A binder for this type II toxin-antitoxin system RelE/ParE family toxin from Streptomyces faces a mixed surface. The site spans strands, loops and a little helix, with greasy side chains lying beside charged and hydroxyl-bearing ones. The chemical problem is to cover the greasy parts without leaving their polar neighbours cut off from water and short of partners.

The target sequence: MSMRIAYTPAADAELRSLSRERRKEFDRGMEALARSPYGSGSSPVKGERDRRDATIANIAFITYIVSEAVVTVTVVKAVRLP

The starting design, a 64-residue minibinder: DVEYTLSLFKMVVDNADDFSKNFLKQAYNRGKKILKERGKKEATKEQIKEFISILEKIKKKIEQ

Predicted structure:
């Protein structure tokens, strides 16, 4: 079962700088994350189970929140990796 | 570009408690690789010295 993916305006703004090709790769990585939001690429932040970070497809680092009640992963912050 | 990279790594060290240790380790390793592969080609001596200092601070945060 795959969770929905939502982006904050700040995360959207950062991700708009990706090329079309890199955005496609990033989106595929996010689909994988949405199928396993607590999986082995993901780490809790400050011990909070549902506030997590991950590096997606060697393209961007994200911080996200898992909201099981509404079956949503919300990307709060995205940073393009140099 | 170099300025983006410096700004990003400064943000990471200044806000290290907001990142997982796993991310801090990844950032450190990526920074070392960037320095090795691109530093002399893309950055001034001053920028390189600043970047090295930032990376050492990240390393110390990992070790806490």
């Amino acid at each position: 079962m795959s969770m929905r993916i939502a982006y904050t305006p700040a995360a959207d703004a950062e991700l708009r700088s990706l090329s079309r090709e890199r955005r496609k790769e990033f989106d595929r990585g996010m689909e994988a994350l949405a199928r396993s939001p607590y999986g082995s690429g993901s780490s809790p932040v400050k011990g909070e189970r549902d506030r997590r970070d991950a590096t997606i497809a060697n393209i961007a680092f994200i911080t996200y929140i898992v909201s099981e009640a509404v079956v949503t992963v919300t990307v709060v912050k995205a940073v393009r990796l140099p | 570009d170099v300025e983006y990279t410096l700004s990003l790594f400064k943000m990471v060290v200044d806000n290290a408690d907001d990142f997982s240790k796993n991310f801090l380790k990844q950032a450190y390793n990526r920074g070392k690789k960037i320095l090795k592969e691109r530093g002399k080609k893309e950055a001034t001596k001053e920028q390189i010295k600043e970047f090295i200092s930032i990376l050492e601070k990240i390393k110390k945060k990992i070790e806490q």

None of these binders was made or assayed, so every structure and outcome is computed. Each trial modifies the incumbent, the best design so far, and is judged against it. All changes are to the binder.

What does Leu8Val + Ser20Glu do to the starting design?

Result: The predicted effect is strongly negative. In the incumbent, Leu8 on helix 1 rests against target Val79 and Pro82, while Ser20 in the loop hydrogen-bonds to target Asp53. The variant cannot be placed reliably. Valine may have too short a reach, and glutamate probably repels the aspartate.

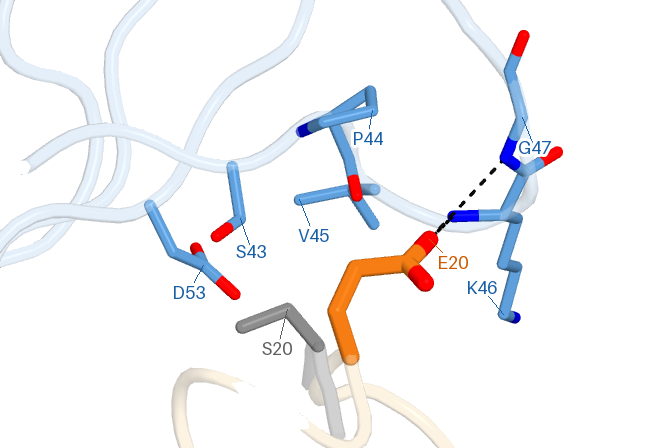
Ser20Glu near target Ser43, Lys46 and Asp53, with the old side chain gray, the new one orange and target residues blue. These views use one predicted model apiece and draw its polar contacts as dashes; some don't hold up in repeat predictions, and the text doesn't count them.

How does Thr5Met + Phe23Asn + Gln26Leu fare?

Result: It scores far below the incumbent, with no dependable binding arrangement. Originally Thr5 touches target Pro82, and on helix 2, Phe23 meets target Phe61 and Gln26 hydrogen-bonds to target Thr55. Swapping polar and greasy character at those helix 2 positions plausibly mismatches both.

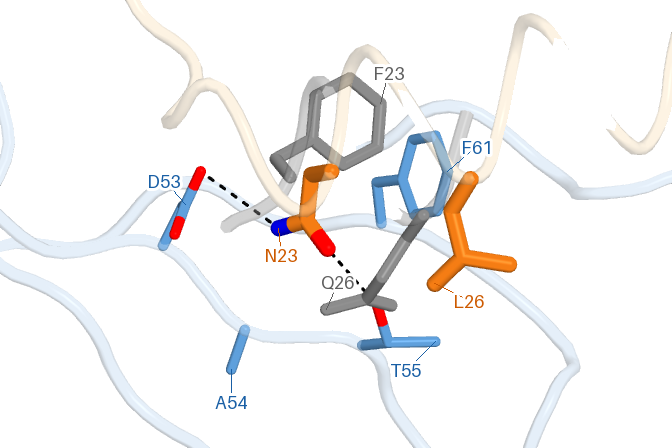
Phe23Asn + Gln26Leu beside target Thr55 and Phe61.

What about Phe19Leu + Arg30Met + Ile34Val?

Result: Predicted affinity falls sharply, and the new contacts are uncertain. The incumbent sets loop residue Phe19 against target Phe61 and Ile34 against target Pro82. Its Arg30, on helix 2, lies along target Leu81 and Pro82, hydrogen-bonding to Asn58 and the Pro82 backbone. Methionine cannot donate those bonds, and the other replacements offer less packing surface.

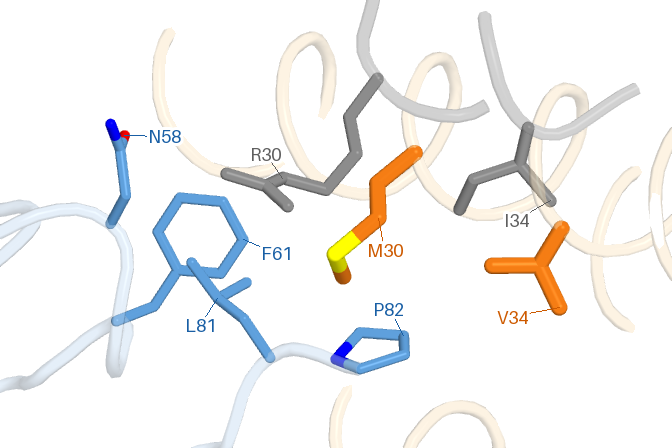
Arg30Met + Ile34Val with target Asn58, Phe61, Leu81 and Pro82.

Where does Tyr4Arg + Ser7Glu + Arg30Leu land?

Result: The combination is predicted to be highly deleterious, and no trustworthy complex emerges. Tyr4 on helix 1 normally leans on target Arg80 and hydrogen-bonds to its backbone and to target Glu14. An arginine here could bring like charges together, while leucine gives up the hydrogen bonds of Arg30. Ser7 has no steady contact to lose.

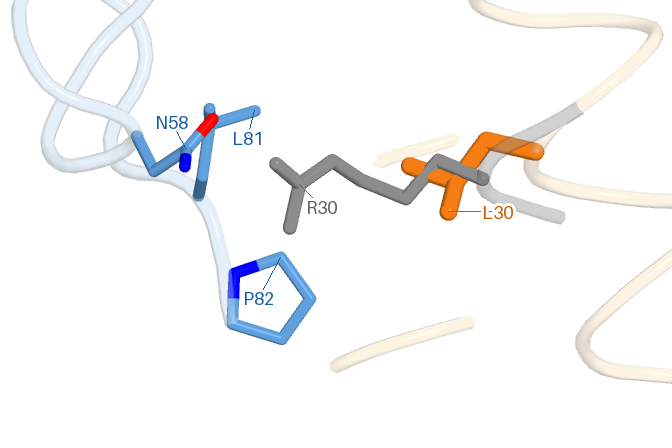
Arg30Leu beside target Asn58, Leu81 and Pro82.

And Tyr4Arg + Phe19Met + Arg30Leu?

Result: This too scores far below the incumbent, without a settled position on the target. Ser7 is intact here, which casts suspicion on the changes shared with the previous trial, although removing the Phe19 ring from target Phe61 may also cost something.

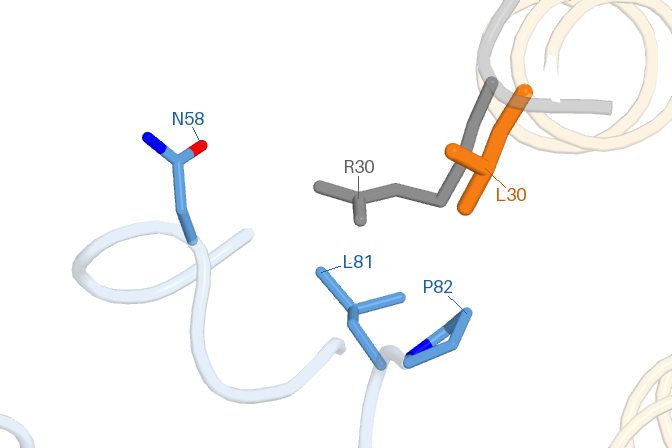
Arg30Leu with target Asn58, Leu81 and Pro82 alongside.

What happens with Tyr4Arg + Phe19Leu + Ile34Ser?

Result: It is predicted to be very harmful. The original residues touch target Arg80, Phe61 and Pro82 respectively, and their replacements cannot be located with confidence. Keeping binder Arg30 is evidently not enough to hold the modelled interface together.

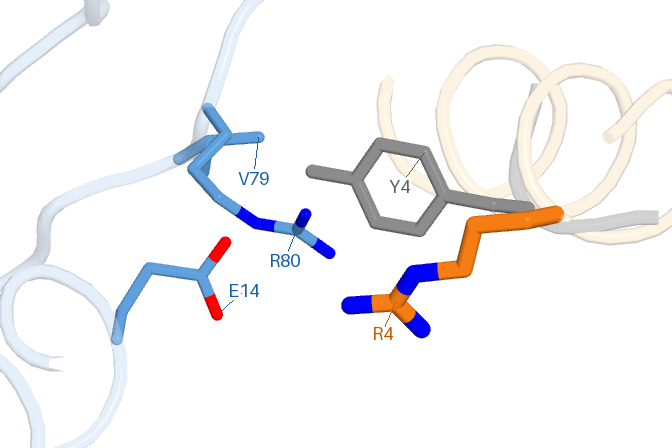
Tyr4Arg, laid onto the earlier design's pose, near target Glu14, Val79 and Arg80.

How does Leu8Trp + Met11Asp compare?

Result: Predicted affinity rises, and this variant becomes the incumbent. Trp8 keeps leucine's contacts with target Val79 and Pro82, reaches Leu81 and hydrogen-bonds to the Arg80 backbone. Binder Tyr4 and Phe9 also gain packing against target Pro82. Met11 only grazes target Lys77 and Val79, and Asp11 makes no steady contact. The broad ring is a plausible source of the gain, but the two changes are not separated.

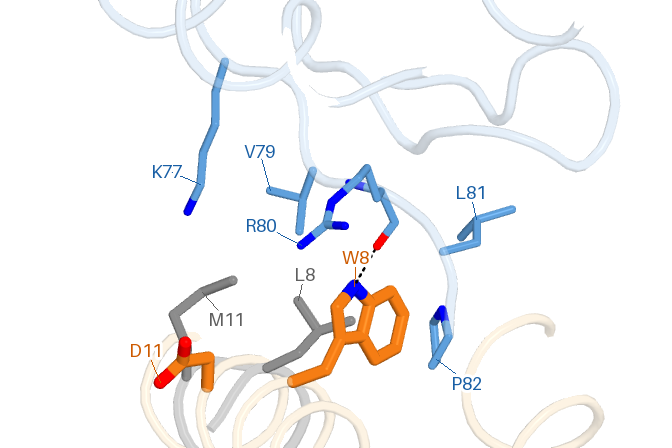
Leu8Trp + Met11Asp beside target Lys77 and Val79 through Pro82.

What does Asn22Gln + Phe23Leu + Arg30Ile do on helix 2?

Result: The predicted effect is large and negative, leaving no credible docking. Asn22 hydrogen-bonds to target Ser43 in the incumbent, and a longer amide may overshoot. The variant also lacks the Phe23 ring facing target Phe61 and the hydrogen-bonding tip of Arg30.

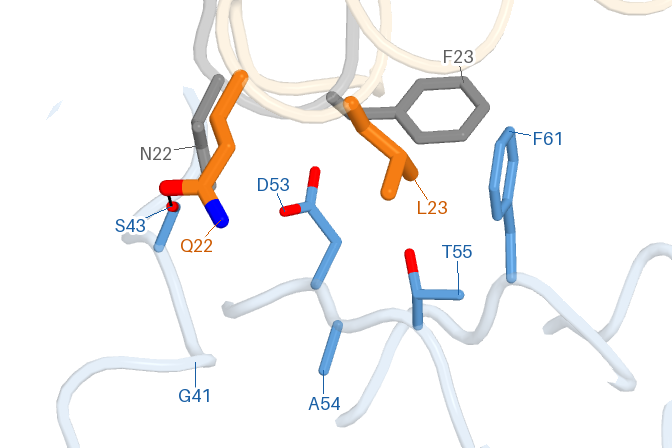
Asn22Gln + Phe23Leu near target Ser43, Asp53, Thr55 and Phe61.

What comes of Asp18Glu + Arg30Lys + Arg38Gly?

Result: Predicted affinity falls steeply. Asp18 on helix 1 forms a salt bridge with target Lys46, whereas Glu18 merely brushes target Val45. Lys30 keeps hold of target Pro82 but misses Asn58 and Leu81, and Gly38 drops a faint touch on that proline. Binder Tyr4, Thr5 and Ile34 lose packing too. Conserving charge at positions 18 and 30 does not conserve their contacts here.

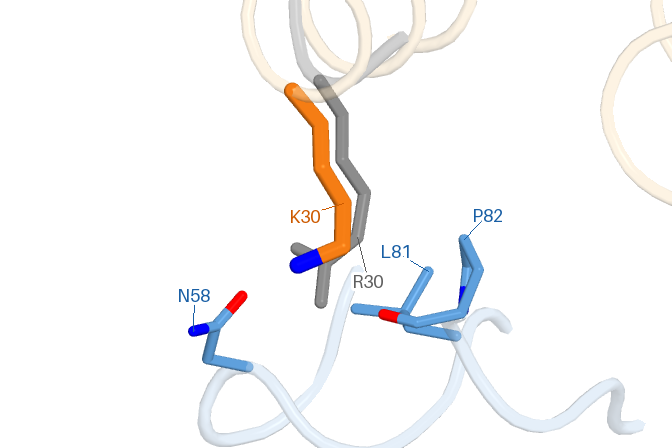
Arg30Lys beside target Asn58, Leu81 and Pro82.

How about Trp8Ala + Phe9Tyr?

Result: The pair is predicted to be strongly deleterious, and its placement is unresolved. Alanine's methyl group probably cannot cover target Val79, Leu81 and Pro82 as tryptophan does. Any effect of adding a hydroxyl to Phe9, which touches target Pro82, cannot be disentangled.

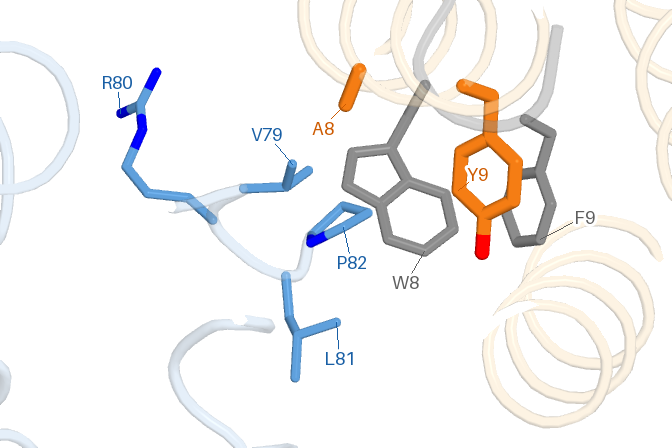
Trp8Ala + Phe9Tyr with target Val79 through Pro82.

Where does Tyr4Trp + Thr5Leu + Asp18Val stand?

Result: It scores far below the incumbent. Trp4 and Leu5 still meet target Pro82, but tyrosine's packing and backbone hydrogen bond with target Arg80 are gone. Val18 has no charge to pair with target Lys46. The greasier side chains seem to sacrifice polar contacts for nothing new.

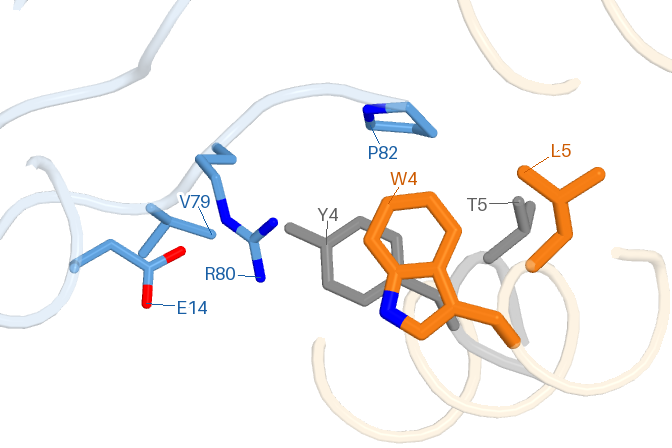
Tyr4Trp + Thr5Leu near target Glu14, Arg80 and Pro82.

What is the effect of Asp18Glu + Gln26His?

Result: The predicted effect is negative, though less severe. His26 retains the hydrogen bond to target Thr55 and adds packing on Thr55, Phe61 and Leu81. But the binder shifts: Glu18 trades the salt bridge for a backbone hydrogen bond to target Lys77, Phe23 reaches target Val79, and Tyr4 and Thr5 let go of target Arg80 and Pro82 respectively. The new contacts apparently do not repay the lost ones.

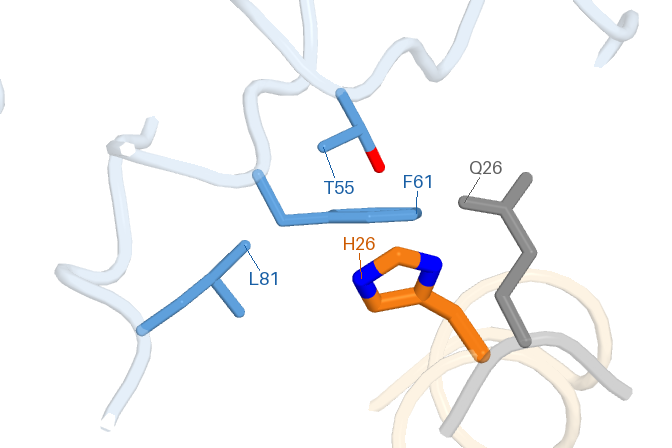
Gln26His among target Thr55, Phe61 and Leu81.

How does Trp8Leu + Phe19Met + Phe23Leu perform?

Result: Predicted affinity falls a long way, with no reliable geometry to inspect. Position 8 returns to the leucine that the starting design accommodates, so removing both binder rings from target Phe61 probably contributes.

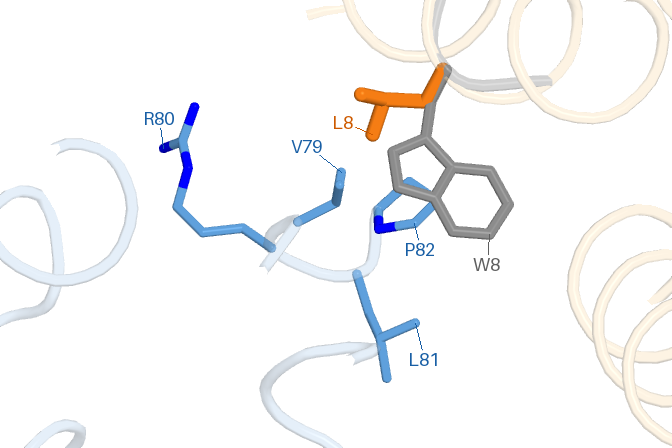
Trp8Leu, laid onto the earlier design's pose, beside target Val79 through Pro82.

What follows from Trp8Met + Arg30Ile?

Result: These changes are predicted to be very harmful. Met8 touches target Val79 and Pro82 but loses Leu81 and the bond to the Arg80 backbone. Ile30 reduces arginine's network to a glancing contact with target Leu81, and binder Tyr4 and Thr5 come away from target Pro82. Both helices appear to loosen around the same patch.

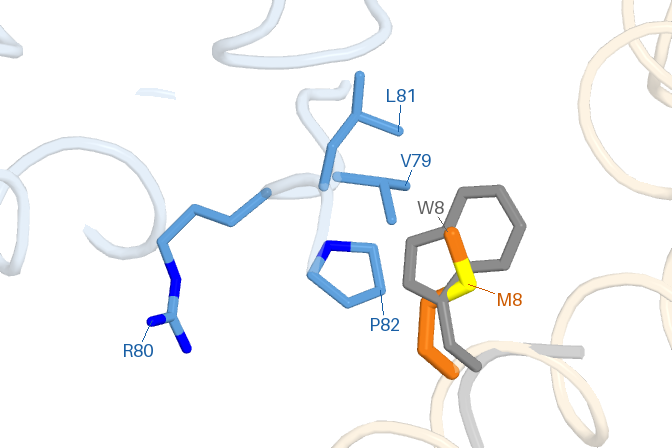
Trp8Met with target Val79 through Pro82.

And Arg30Lys + Ala43Phe?

Result: The variant scores far below the incumbent and has no well-defined bound position. Loop residue Ala43 makes no steady target contact, which points toward lysine being a poor substitute for arginine's forked hydrogen-bonding group. A bulky Phe43 could also disturb the binder itself.

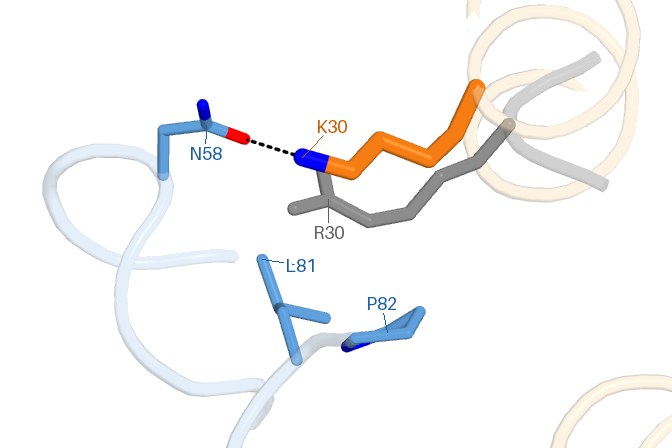
Arg30Lys near target Asn58, Leu81 and Pro82.

What happens with Trp8Phe + Phe9Gln + Asp11Met?

Result: The predicted effect is strongly positive, and all three changes pass into the incumbent. Phe8 covers target Val79, Leu81 and Pro82 without tryptophan's hydrogen bond. Gln9 gives up contact with target Pro82, while the restored Met11 settles against target Val79. Methionine should suit that greasy neighbour better than aspartate does, but the credit belongs to the set.

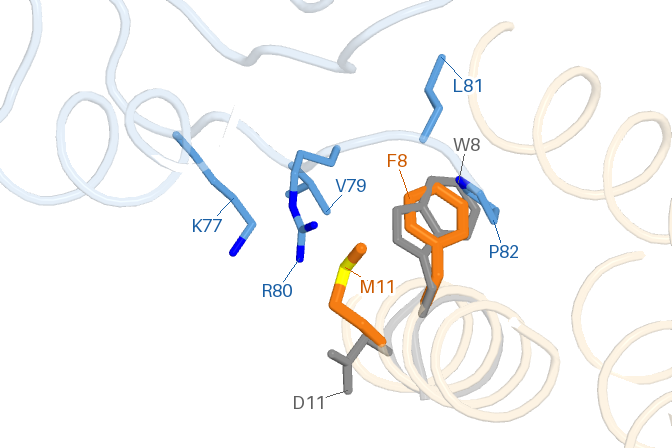
Trp8Phe + Asp11Met beside target Lys77 and Val79 through Pro82.

How does Tyr4Lys + Phe8Leu + Phe23Ser fare?

Result: It is predicted to be highly deleterious, and no convincing complex forms. The incumbent's rings at these positions cover target Val79 through Pro82 and Phe61, so replacing them all probably strips too much packing.

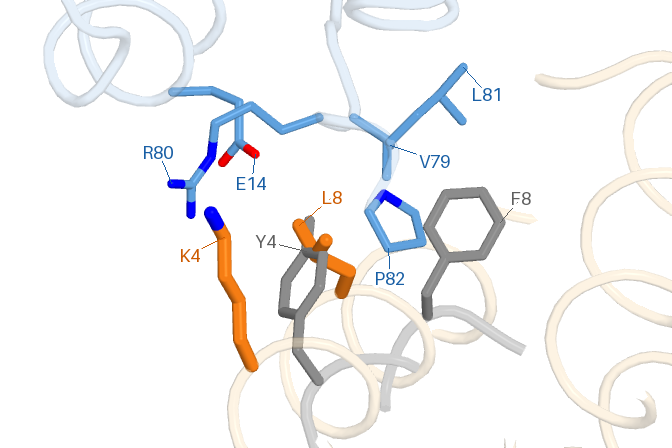
Tyr4Lys + Phe8Leu near target Glu14 and Val79 through Pro82.

The best design overall carries Leu8Phe + Phe9Gln relative to the start, scores far above it and has a confidently predicted interface: DVEYTLSFQKMVVDNADDFSKNFLKQAYNRGKKILKERGKKEATKEQIKEFISILEKIKKKIEQ

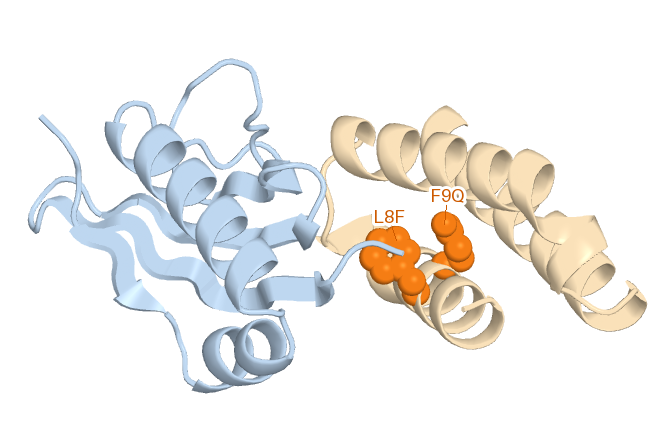
The whole final complex, with the target pale blue, the binder pale orange and side chains that differ from the start as orange spheres.

The predictions favor a binder that wraps target Val79, Leu81 and Pro82 in nonpolar surface. That means an aromatic ring at binder position 8, best as phenylalanine alongside Gln9 and Met11, with support from Tyr4, Thr5 and Ile34. Binder Phe19 and Phe23 supply a second aromatic patch at target Phe61.

Around this packing, the favored designs keep well-matched polar pairs, binder first: Tyr4 with the Arg80 backbone, Asp18 with Lys46, Ser20 with Asp53, Asn22 with Ser43, Gln26 with Thr55, and Arg30 with Asn58 and the Pro82 backbone. Since every change comes in company, individual preferences remain inferences. Still, the predictions argue against removing the rings at positions 4, 8, 19 and 23, placing like charges together, or replacing Asp18 or Arg30, even with a side chain of the same charge.